The target is an MmcQ/YjbR family DNA-binding protein from Alphaproteobacteria: MTAPDLSPAFAKARKAAAGLRQVEESTWYGTPALKVGGKGFMRVKDAETLVLMCPLEEKELLIEAAPEIYFETDHYKGWAAILVRAARITDAELARRLEVAWRLKAPRRLLKDR

The site is a mostly helical surface, approached by a 118-residue nanobody with this starting sequence: QVQLVESGGGLVQAGGSLRLSCAASGSDSKINVAGWYRQAPGKERELVAAIKAESGTTYYADSVKGRFTISRDNAKNTVYLQMNSLKPEDTAVYYCAALFPELPGLYWGQGTQVTVSS

Computed backbone of the complex, before any changes:
Amino acid sequence: MTAPDLSPAFAKARKAAAGLRQVEESTWYGTPALKVGGKGFMRVKDAETLVLMCPLEEKELLIEAAPEIYFETDHYKGWAAILVRAARITDAELARRLEVAWRLKAPRRLLKDR
Amino acid sequence: QVQLVESGGGLVQAGGSLRLSCAASGSDSKINVAGWYRQAPGKERELVAAIKAESGTTYYADSVKGRFTISRDNAKNTVYLQMNSLKPEDTAVYYCAALFPELPGLYWGQGTQVTVSS
């Protein structure tokens, strides 16, 4: 009757993003996503996996130091996006990762604000 | 207000050793994960070694395995890179980078020059 429920993974991301300004809930590649200024910075890939925008050097460090949380597949190699195991990341760490992702996509005026 | 301050670079003959230090200061925040990167002239910056401060788990690039050792002193909020058996191809600016659990993003030091003469 129904497709796999992505609502719990998205709810975790939405809660962790609550302190970010001008966040719009949307879809991206057919799954729930968060955008700022029309640009996506996070989406739910599946019930267990989030995709977050992430600088390449930071992505490399995270995957090597904490592979139980962070990974990539061949599709994402060379892209400034990192895959996150939603059940393994704490809410606090997810909030910090979402802030980084948001800052990568946010209009400059929002980056200057308090 | 967190700052990463590198030290220990310099000029050394091939086969020699240097020890780099990277101290985090300006906040109560403790290093969660740290890495040493290097950038040689005309090349892209590359990750050389990484350490997870709590567990001590390490990573090394193939080019430095067996010669370089990353370590940390959590009480001093400091990460070290012991570089042994240095080669001219290790000549680069070495940068410390770190993640902190209470702060977003990767923090970078200013870089320290390592020059290995043949």

On the target, nonpolar L61, L62, A65 and A66 lie among acidic E57, E58, E60 and E64, and a second stretch supplies E93, R96, E99, V100 and R103. Every structure and binding effect here is computed, not measured. Numbering is sequential along each chain, with no antibody scheme. Edited positions are always the binder's, and the residues they touch are the target's.

Trial 1 is P to R at position 101 in CDR3, where the proline backbone hydrogen-bonds to target R96. Bottom line: improved predicted binding, and the variant becomes the reference. R101 only grazes R96 in this structure. Binder N32 gains a hydrogen bond to E93, while binder Y37, L47 and K52 lose contacts, so the source of the gain is unclear.

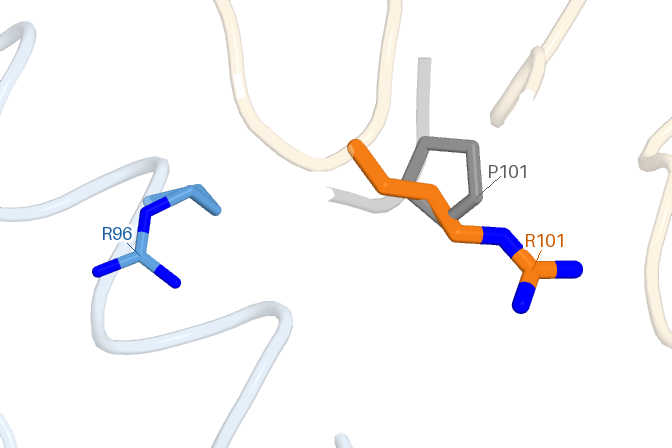
P to R at position 101 beside target R96, with the old side chain gray, the new one orange and target residues blue. Only one of the repeated predictions is pictured each time, with dashes for its possible hydrogen bonds; the text goes by what most predictions agree on, which may be fewer bonds.

Trial 2 is L to P at position 99 in CDR3, where leucine packs against target E58, L61 and L62. Predicted binding falls far behind the reference. No reliable pose emerges. Proline probably removes nonpolar packing and also constrains the loop's backbone.

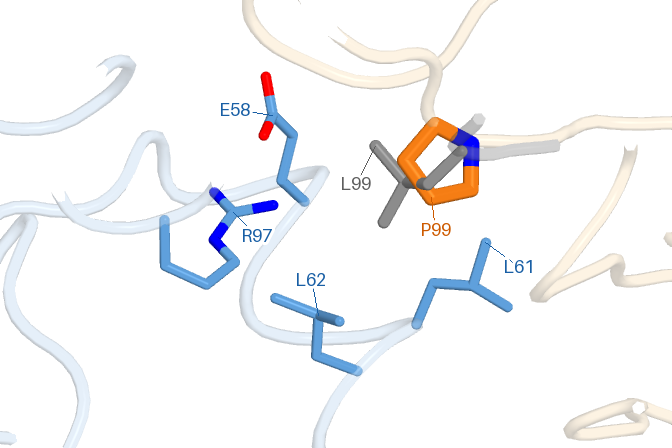
L to P at position 99, laid onto the earlier pose, with target E58, L61, L62 and R97.

Trial 3 is A to Y at position 34 in CDR1, which just reaches target L61. Per the model, affinity probably stays about the same. The ring also only brushes L61, and contacts gained and lost elsewhere may cancel.

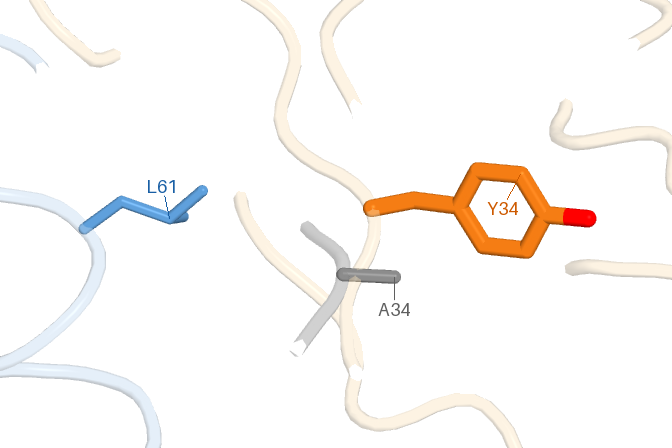
A to Y at position 34, with target L61.

Trial 4 is K to Y at position 52 in CDR2, where lysine rests on target A66 and forms a salt bridge with E93. The result is improved predicted binding and a new reference. Y52 lies against A65, A66, I69 and E93 and hydrogen-bonds to E93, while binder V33 loses A65. The gain could reflect the removal of lysine as much as the added packing.

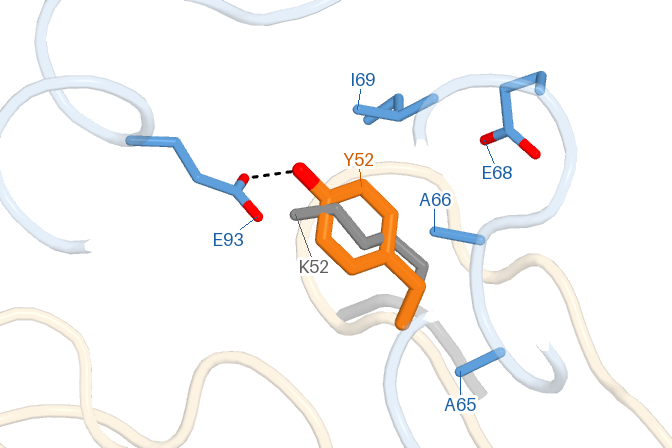
K to Y at position 52, with target A65, A66, E68, I69 and E93.

Trial 5 is N to R at position 32 in CDR1, which lightly touches target E93 and R96. Modelled binding trails the reference by a wide margin. The binder cannot be placed with confidence, leaving no contacts to explain the drop.

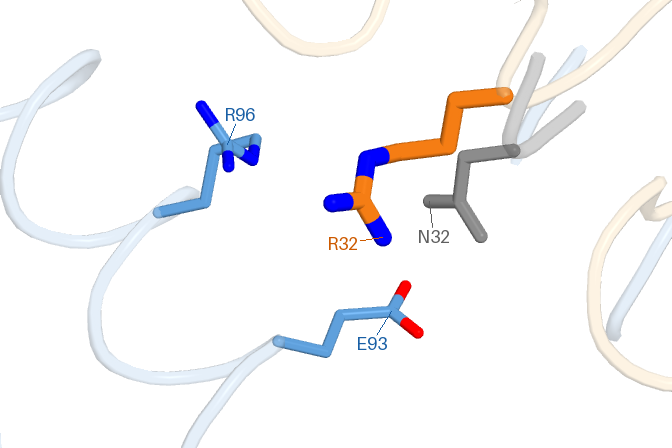
N to R at position 32, with target E93 and R96.

Trial 6 is R to L at position 101, whose backbone hydrogen-bonds to target R96 in the current reference. The model suggests little change in affinity. Leucine keeps the bond and adds packing on R96. A bond made through the backbone plausibly tolerates different side chains.

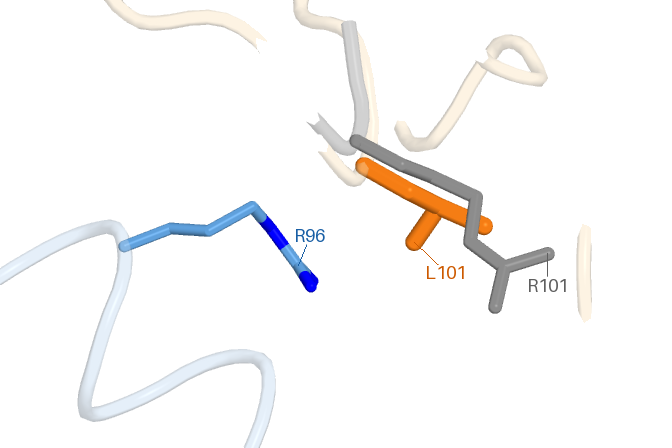
R to L at position 101, with target R96.

Trial 7 pairs T to M at position 57 in CDR2 with F to S at position 100 in CDR3. The threonine skims target A65 and E68, and the phenylalanine skims R96. Bottom line: much poorer predicted binding. M57 packs against E68, and S100 has no lasting target contact. The lost ring may have supported CDR3's shape, but neither edit is tested alone.

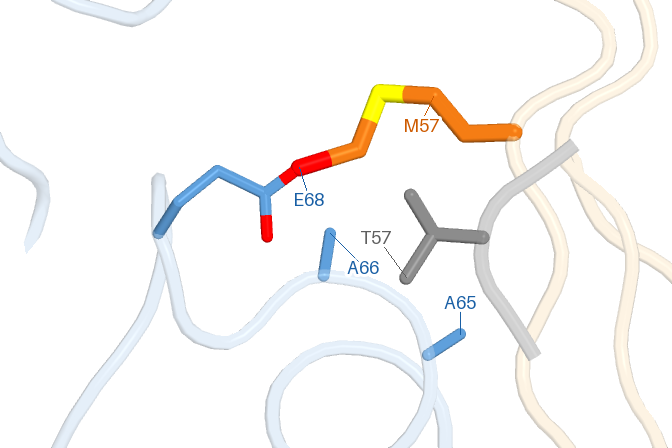
T to M at position 57, with target A65, A66 and E68.

Trial 8 combines V to A at position 33 and G to L at position 35, both in CDR1. The valine packs against target L61, which the glycine only grazes. Computed binding lags far behind the reference. No dependable pose results. Alanine may give up useful packing, or leucine may crowd a space that suits glycine.

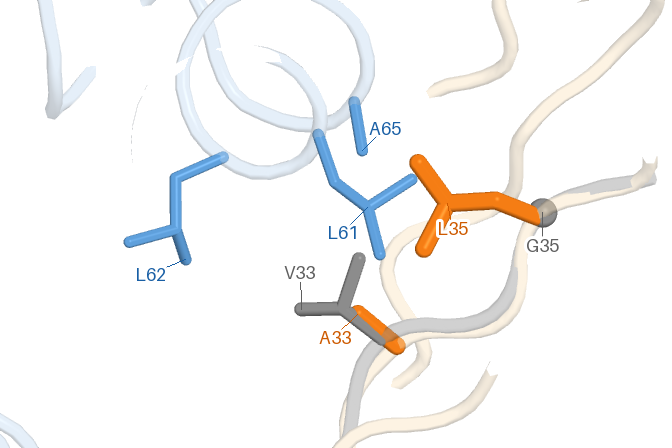
V to A at position 33 and G to L at position 35, laid onto the earlier pose, with target L61, L62 and A65.

Trial 9 is Y to S at position 52, where tyrosine covers target A65, A66 and I69 and hydrogen-bonds to E93. Per the model, affinity is probably unaltered. Serine merely brushes A65, but binder V33 regains A65 and binder R45 forms a salt bridge with E57. These may compensate, and the ring appears dispensable.

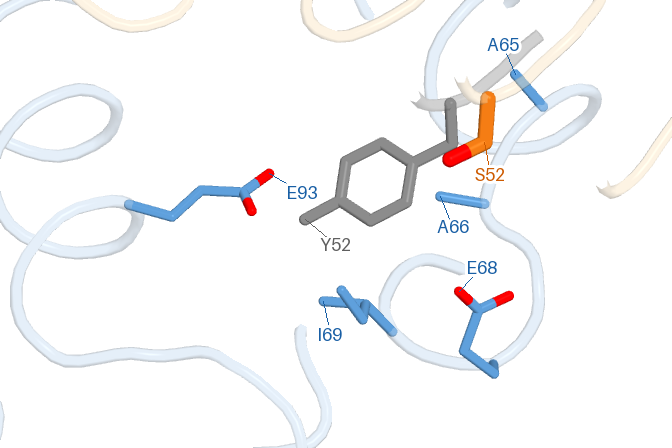
Y to S at position 52, with target A65, A66, E68, I69 and E93.

Trial 10 makes three edits: N to R at position 32, S to T at position 55 in CDR2, and P to I at position 104 in CDR3. The old contacts are all faint: asparagine with target E93 and R96, serine with E68, proline with V100. Predicted binding surpasses the reference, and all three edits carry forward.

R32 packs against E93 and forms a salt bridge with it, T55 has no stable contact, and I104 lies against E99, V100 and R103. Binder R45 pairs with E57, while R101 loses its backbone bond. Isoleucine plausibly suits V100 and the carbon chains of its charged neighbours, though no edit is isolated. Since R32 alone fared badly in trial 5, its effect seems to depend on context.

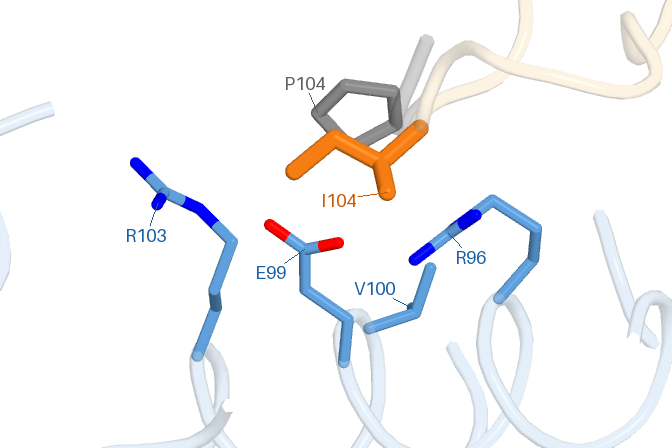
P to I at position 104, with target R96, E99, V100 and R103.

Trial 11 joins Y to D at position 52 with T to S at position 57. The tyrosine covers target A65, A66 and I69 and hydrogen-bonds to E93, while the threonine grazes A65. Per the model, the pair probably boosts affinity, and it enters the reference. D52 only skims A65 and A66, and S57 skims A65. Binder V33 gains packing on A65 and I104 on R96, while L99 loses L61. Smaller CDR2 side chains may let the binder settle differently.

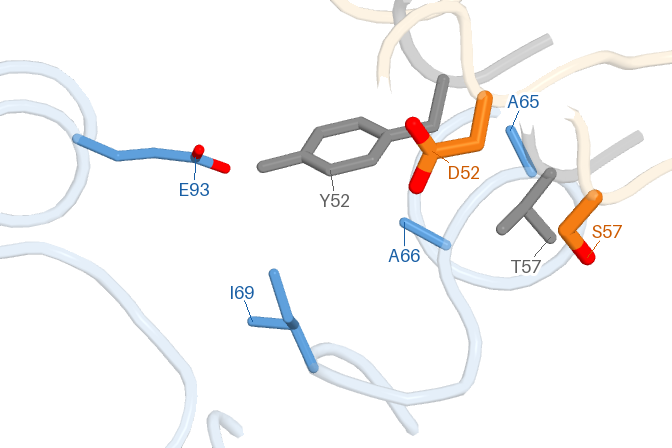
Y to D at position 52 and T to S at position 57, with target A65, A66, I69 and E93.

Trial 12 is D to I at position 52, where aspartate lightly touches target A65 and A66. The outcome is much poorer predicted binding. Isoleucine packs against both alanines, but binder V33 loses A65, L47 loses E60, and R45 loses its salt bridge. Binder R32 also comes close to the like-charged target R96. Better local packing seems to come at the expense of the wider interface.

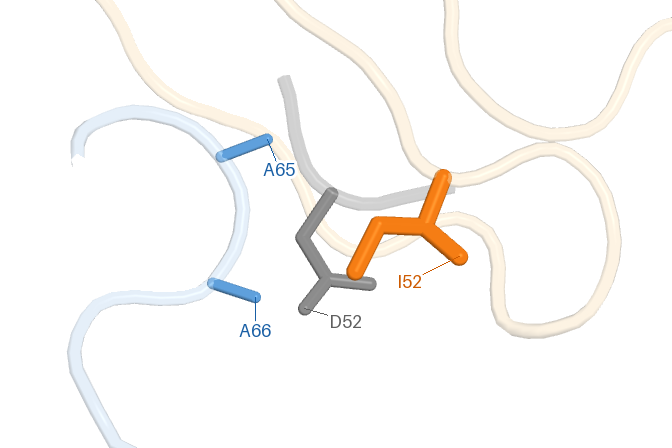
D to I at position 52, with target A65 and A66.

Trial 13 is L to I at position 103 in CDR3, which just reaches target R96. Modelled binding resembles that of the reference. Isoleucine makes equally little contact, though binder L99 regains L61. This peripheral position probably does not distinguish the two isomers.

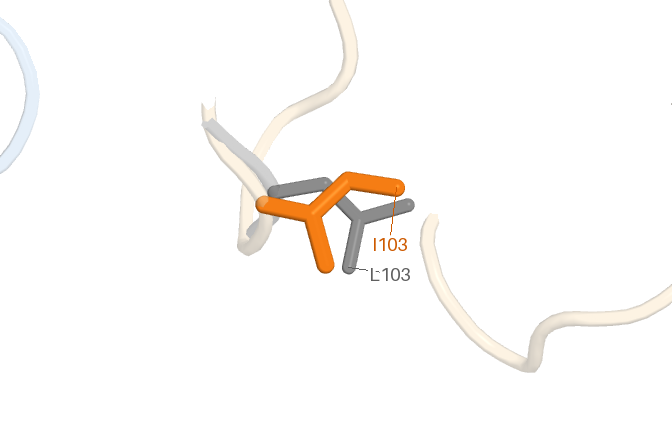
L to I at position 103, with no target residue near enough to draw.

Trial 14 is D to G at position 52, removing the side chain that skims target A65 and A66. The model points to sharply lower affinity. Glycine holds no steady contact, and binder I104 loses its packing on R96. These modest changes hardly explain the drop, so a more flexible CDR2 may contribute.

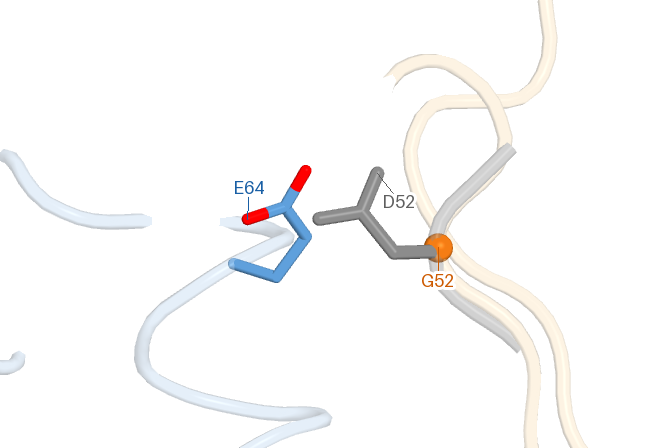
D to G at position 52, with the old binder laid onto the new pose, beside target E64.

Trial 15 combines V to W at position 33, D to Y at position 52, and L to D at position 106 in CDR3. The valine packs against target L61 and A65, the aspartate grazes A65 and A66, and the leucine rests on E57 and E58. Bottom line: far poorer predicted binding. There is no trustworthy pose. Tryptophan may be too bulky and D106 may be repelled by the glutamates, but the effects cannot be separated.

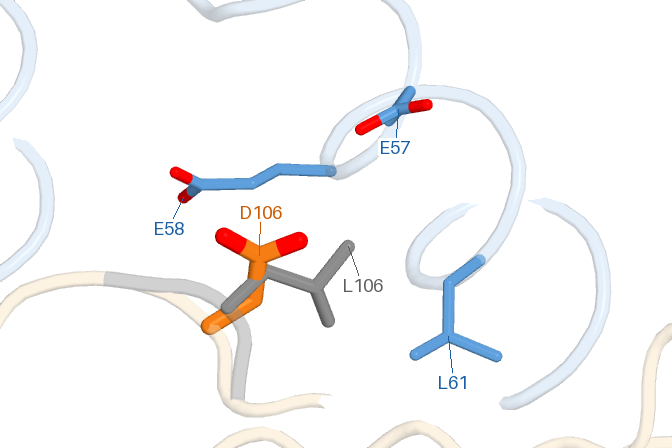
L to D at position 106, laid onto the earlier pose, with target E57, E58 and L61.

Trial 16 is R to N at position 101, whose backbone again hydrogen-bonds to target R96 in the reference. Computed binding is close to that of the reference. Asparagine retains the bond, further suggesting that arginine's charge is unnecessary here.

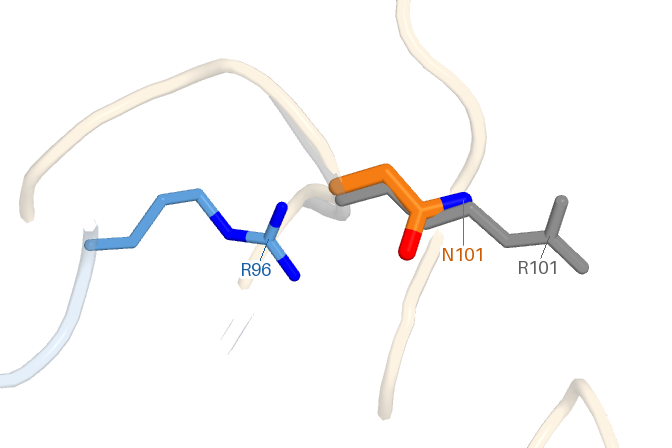
R to N at position 101, with target R96.

Trial 17 pairs R to N at position 32 with R to S at position 101. The first arginine forms a salt bridge with target E93, and the second makes the backbone bond to R96. Per the model, the pair probably lowers affinity. S101 keeps its bond, while N32 only brushes E93 and R96. Given the tolerance at position 101, the lost salt bridge is the likelier cause, although serine is not tested alone.

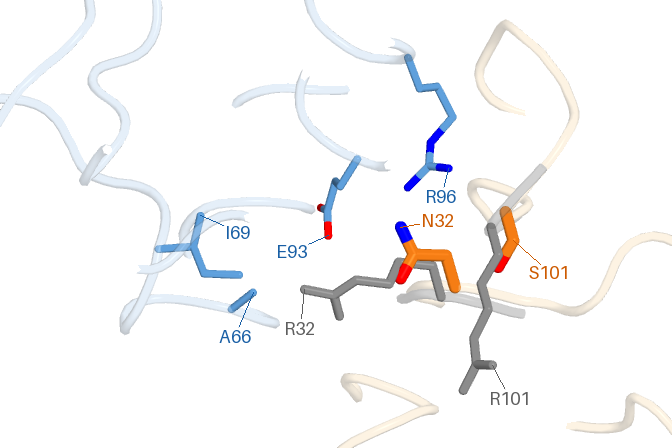
R to N at position 32 and R to S at position 101, with target A66, I69, E93 and R96.

Trial 18 combines A to I at position 50 in CDR2 with A to V at position 98 and L to R at position 99 in CDR3. Binder A50 sits against target E64 and A65, A98 grazes L61, and L99 packs against E58 and L62. The result is much poorer predicted binding. No convincing pose is found. Extra bulk, or a charge beside the target's leucines, could disrupt the close fit.

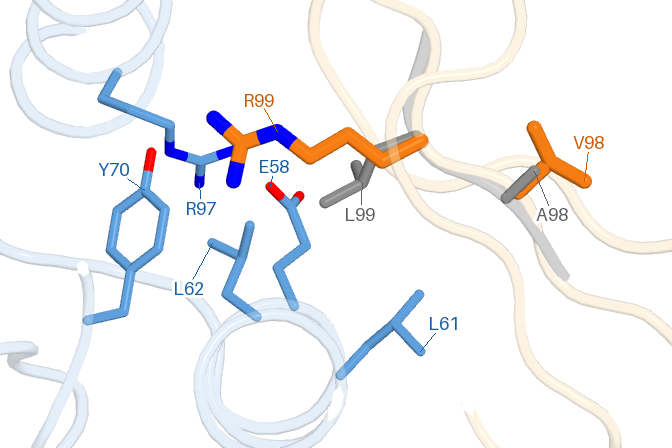
L to R at position 99 and A to V at position 98, laid onto the earlier pose, with target E58, L61, L62, Y70 and R97.

Trial 19 is G to Y at position 105 in CDR3, which faintly contacts target E58. Predicted binding resembles that of the reference. Tyrosine adds a hydrogen bond to target R103, perhaps worth little where water competes for it.

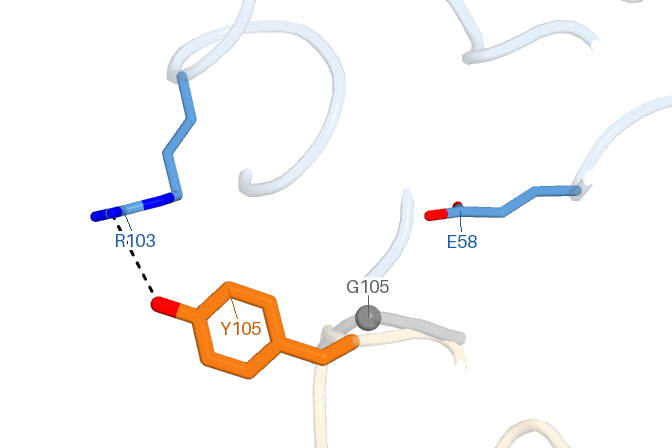
G to Y at position 105, with target E58 and R103.

The best design is the reference set in trial 11: QVQLVESGGGLVQAGGSLRLSCAASGSDSKIRVAGWYRQAPGKERELVAAIDAETGSTYYADSVKGRFTISRDNAKNTVYLQMNSLKPEDTAVYYCAALFRELIGLYWGQGTQVTVSS

It carries R32, D52, T55, S57, R101 and I104. Its predicted binding is far better than that of the starting design, and its interface is modelled with confidence.

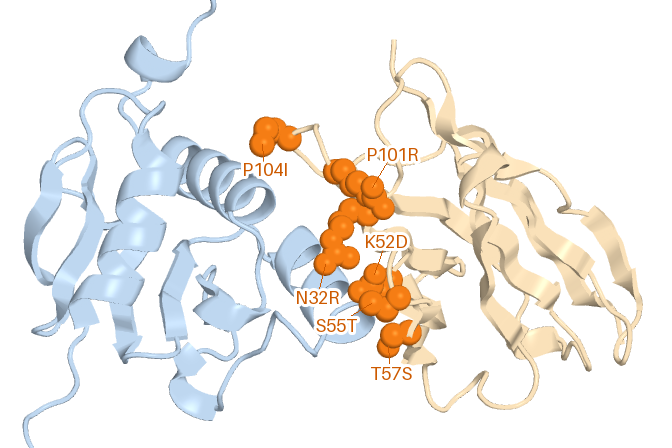
The final complex, with the target pale blue, the binder pale orange and side chains that differ from the start as orange spheres.

The predictions favor a binder that covers target L61, L62 and A65 with modest nonpolar side chains, here V33, A50 and L99. Along the acidic border, binder L47, Y59 and L106 pack against glutamates, and R45 pairs with E57. On the second stretch, the favored combination puts a branched nonpolar residue at binder position 104, against R96, E99 and V100, and arginine at position 32, against E93. That arginine is favored only alongside other edits.

Binder position 101 bonds through its backbone and accepts arginine, leucine or asparagine. Position 52 does best as aspartate, together with S57, and poorly as isoleucine or glycine. The predictions also argue against proline at position 99, and less directly, since the edits came in groups, against crowding the nonpolar patch, removing binder F100 or putting an acid at position 106. Extra contacts at positions 101 and 105 bring no clear predicted gain.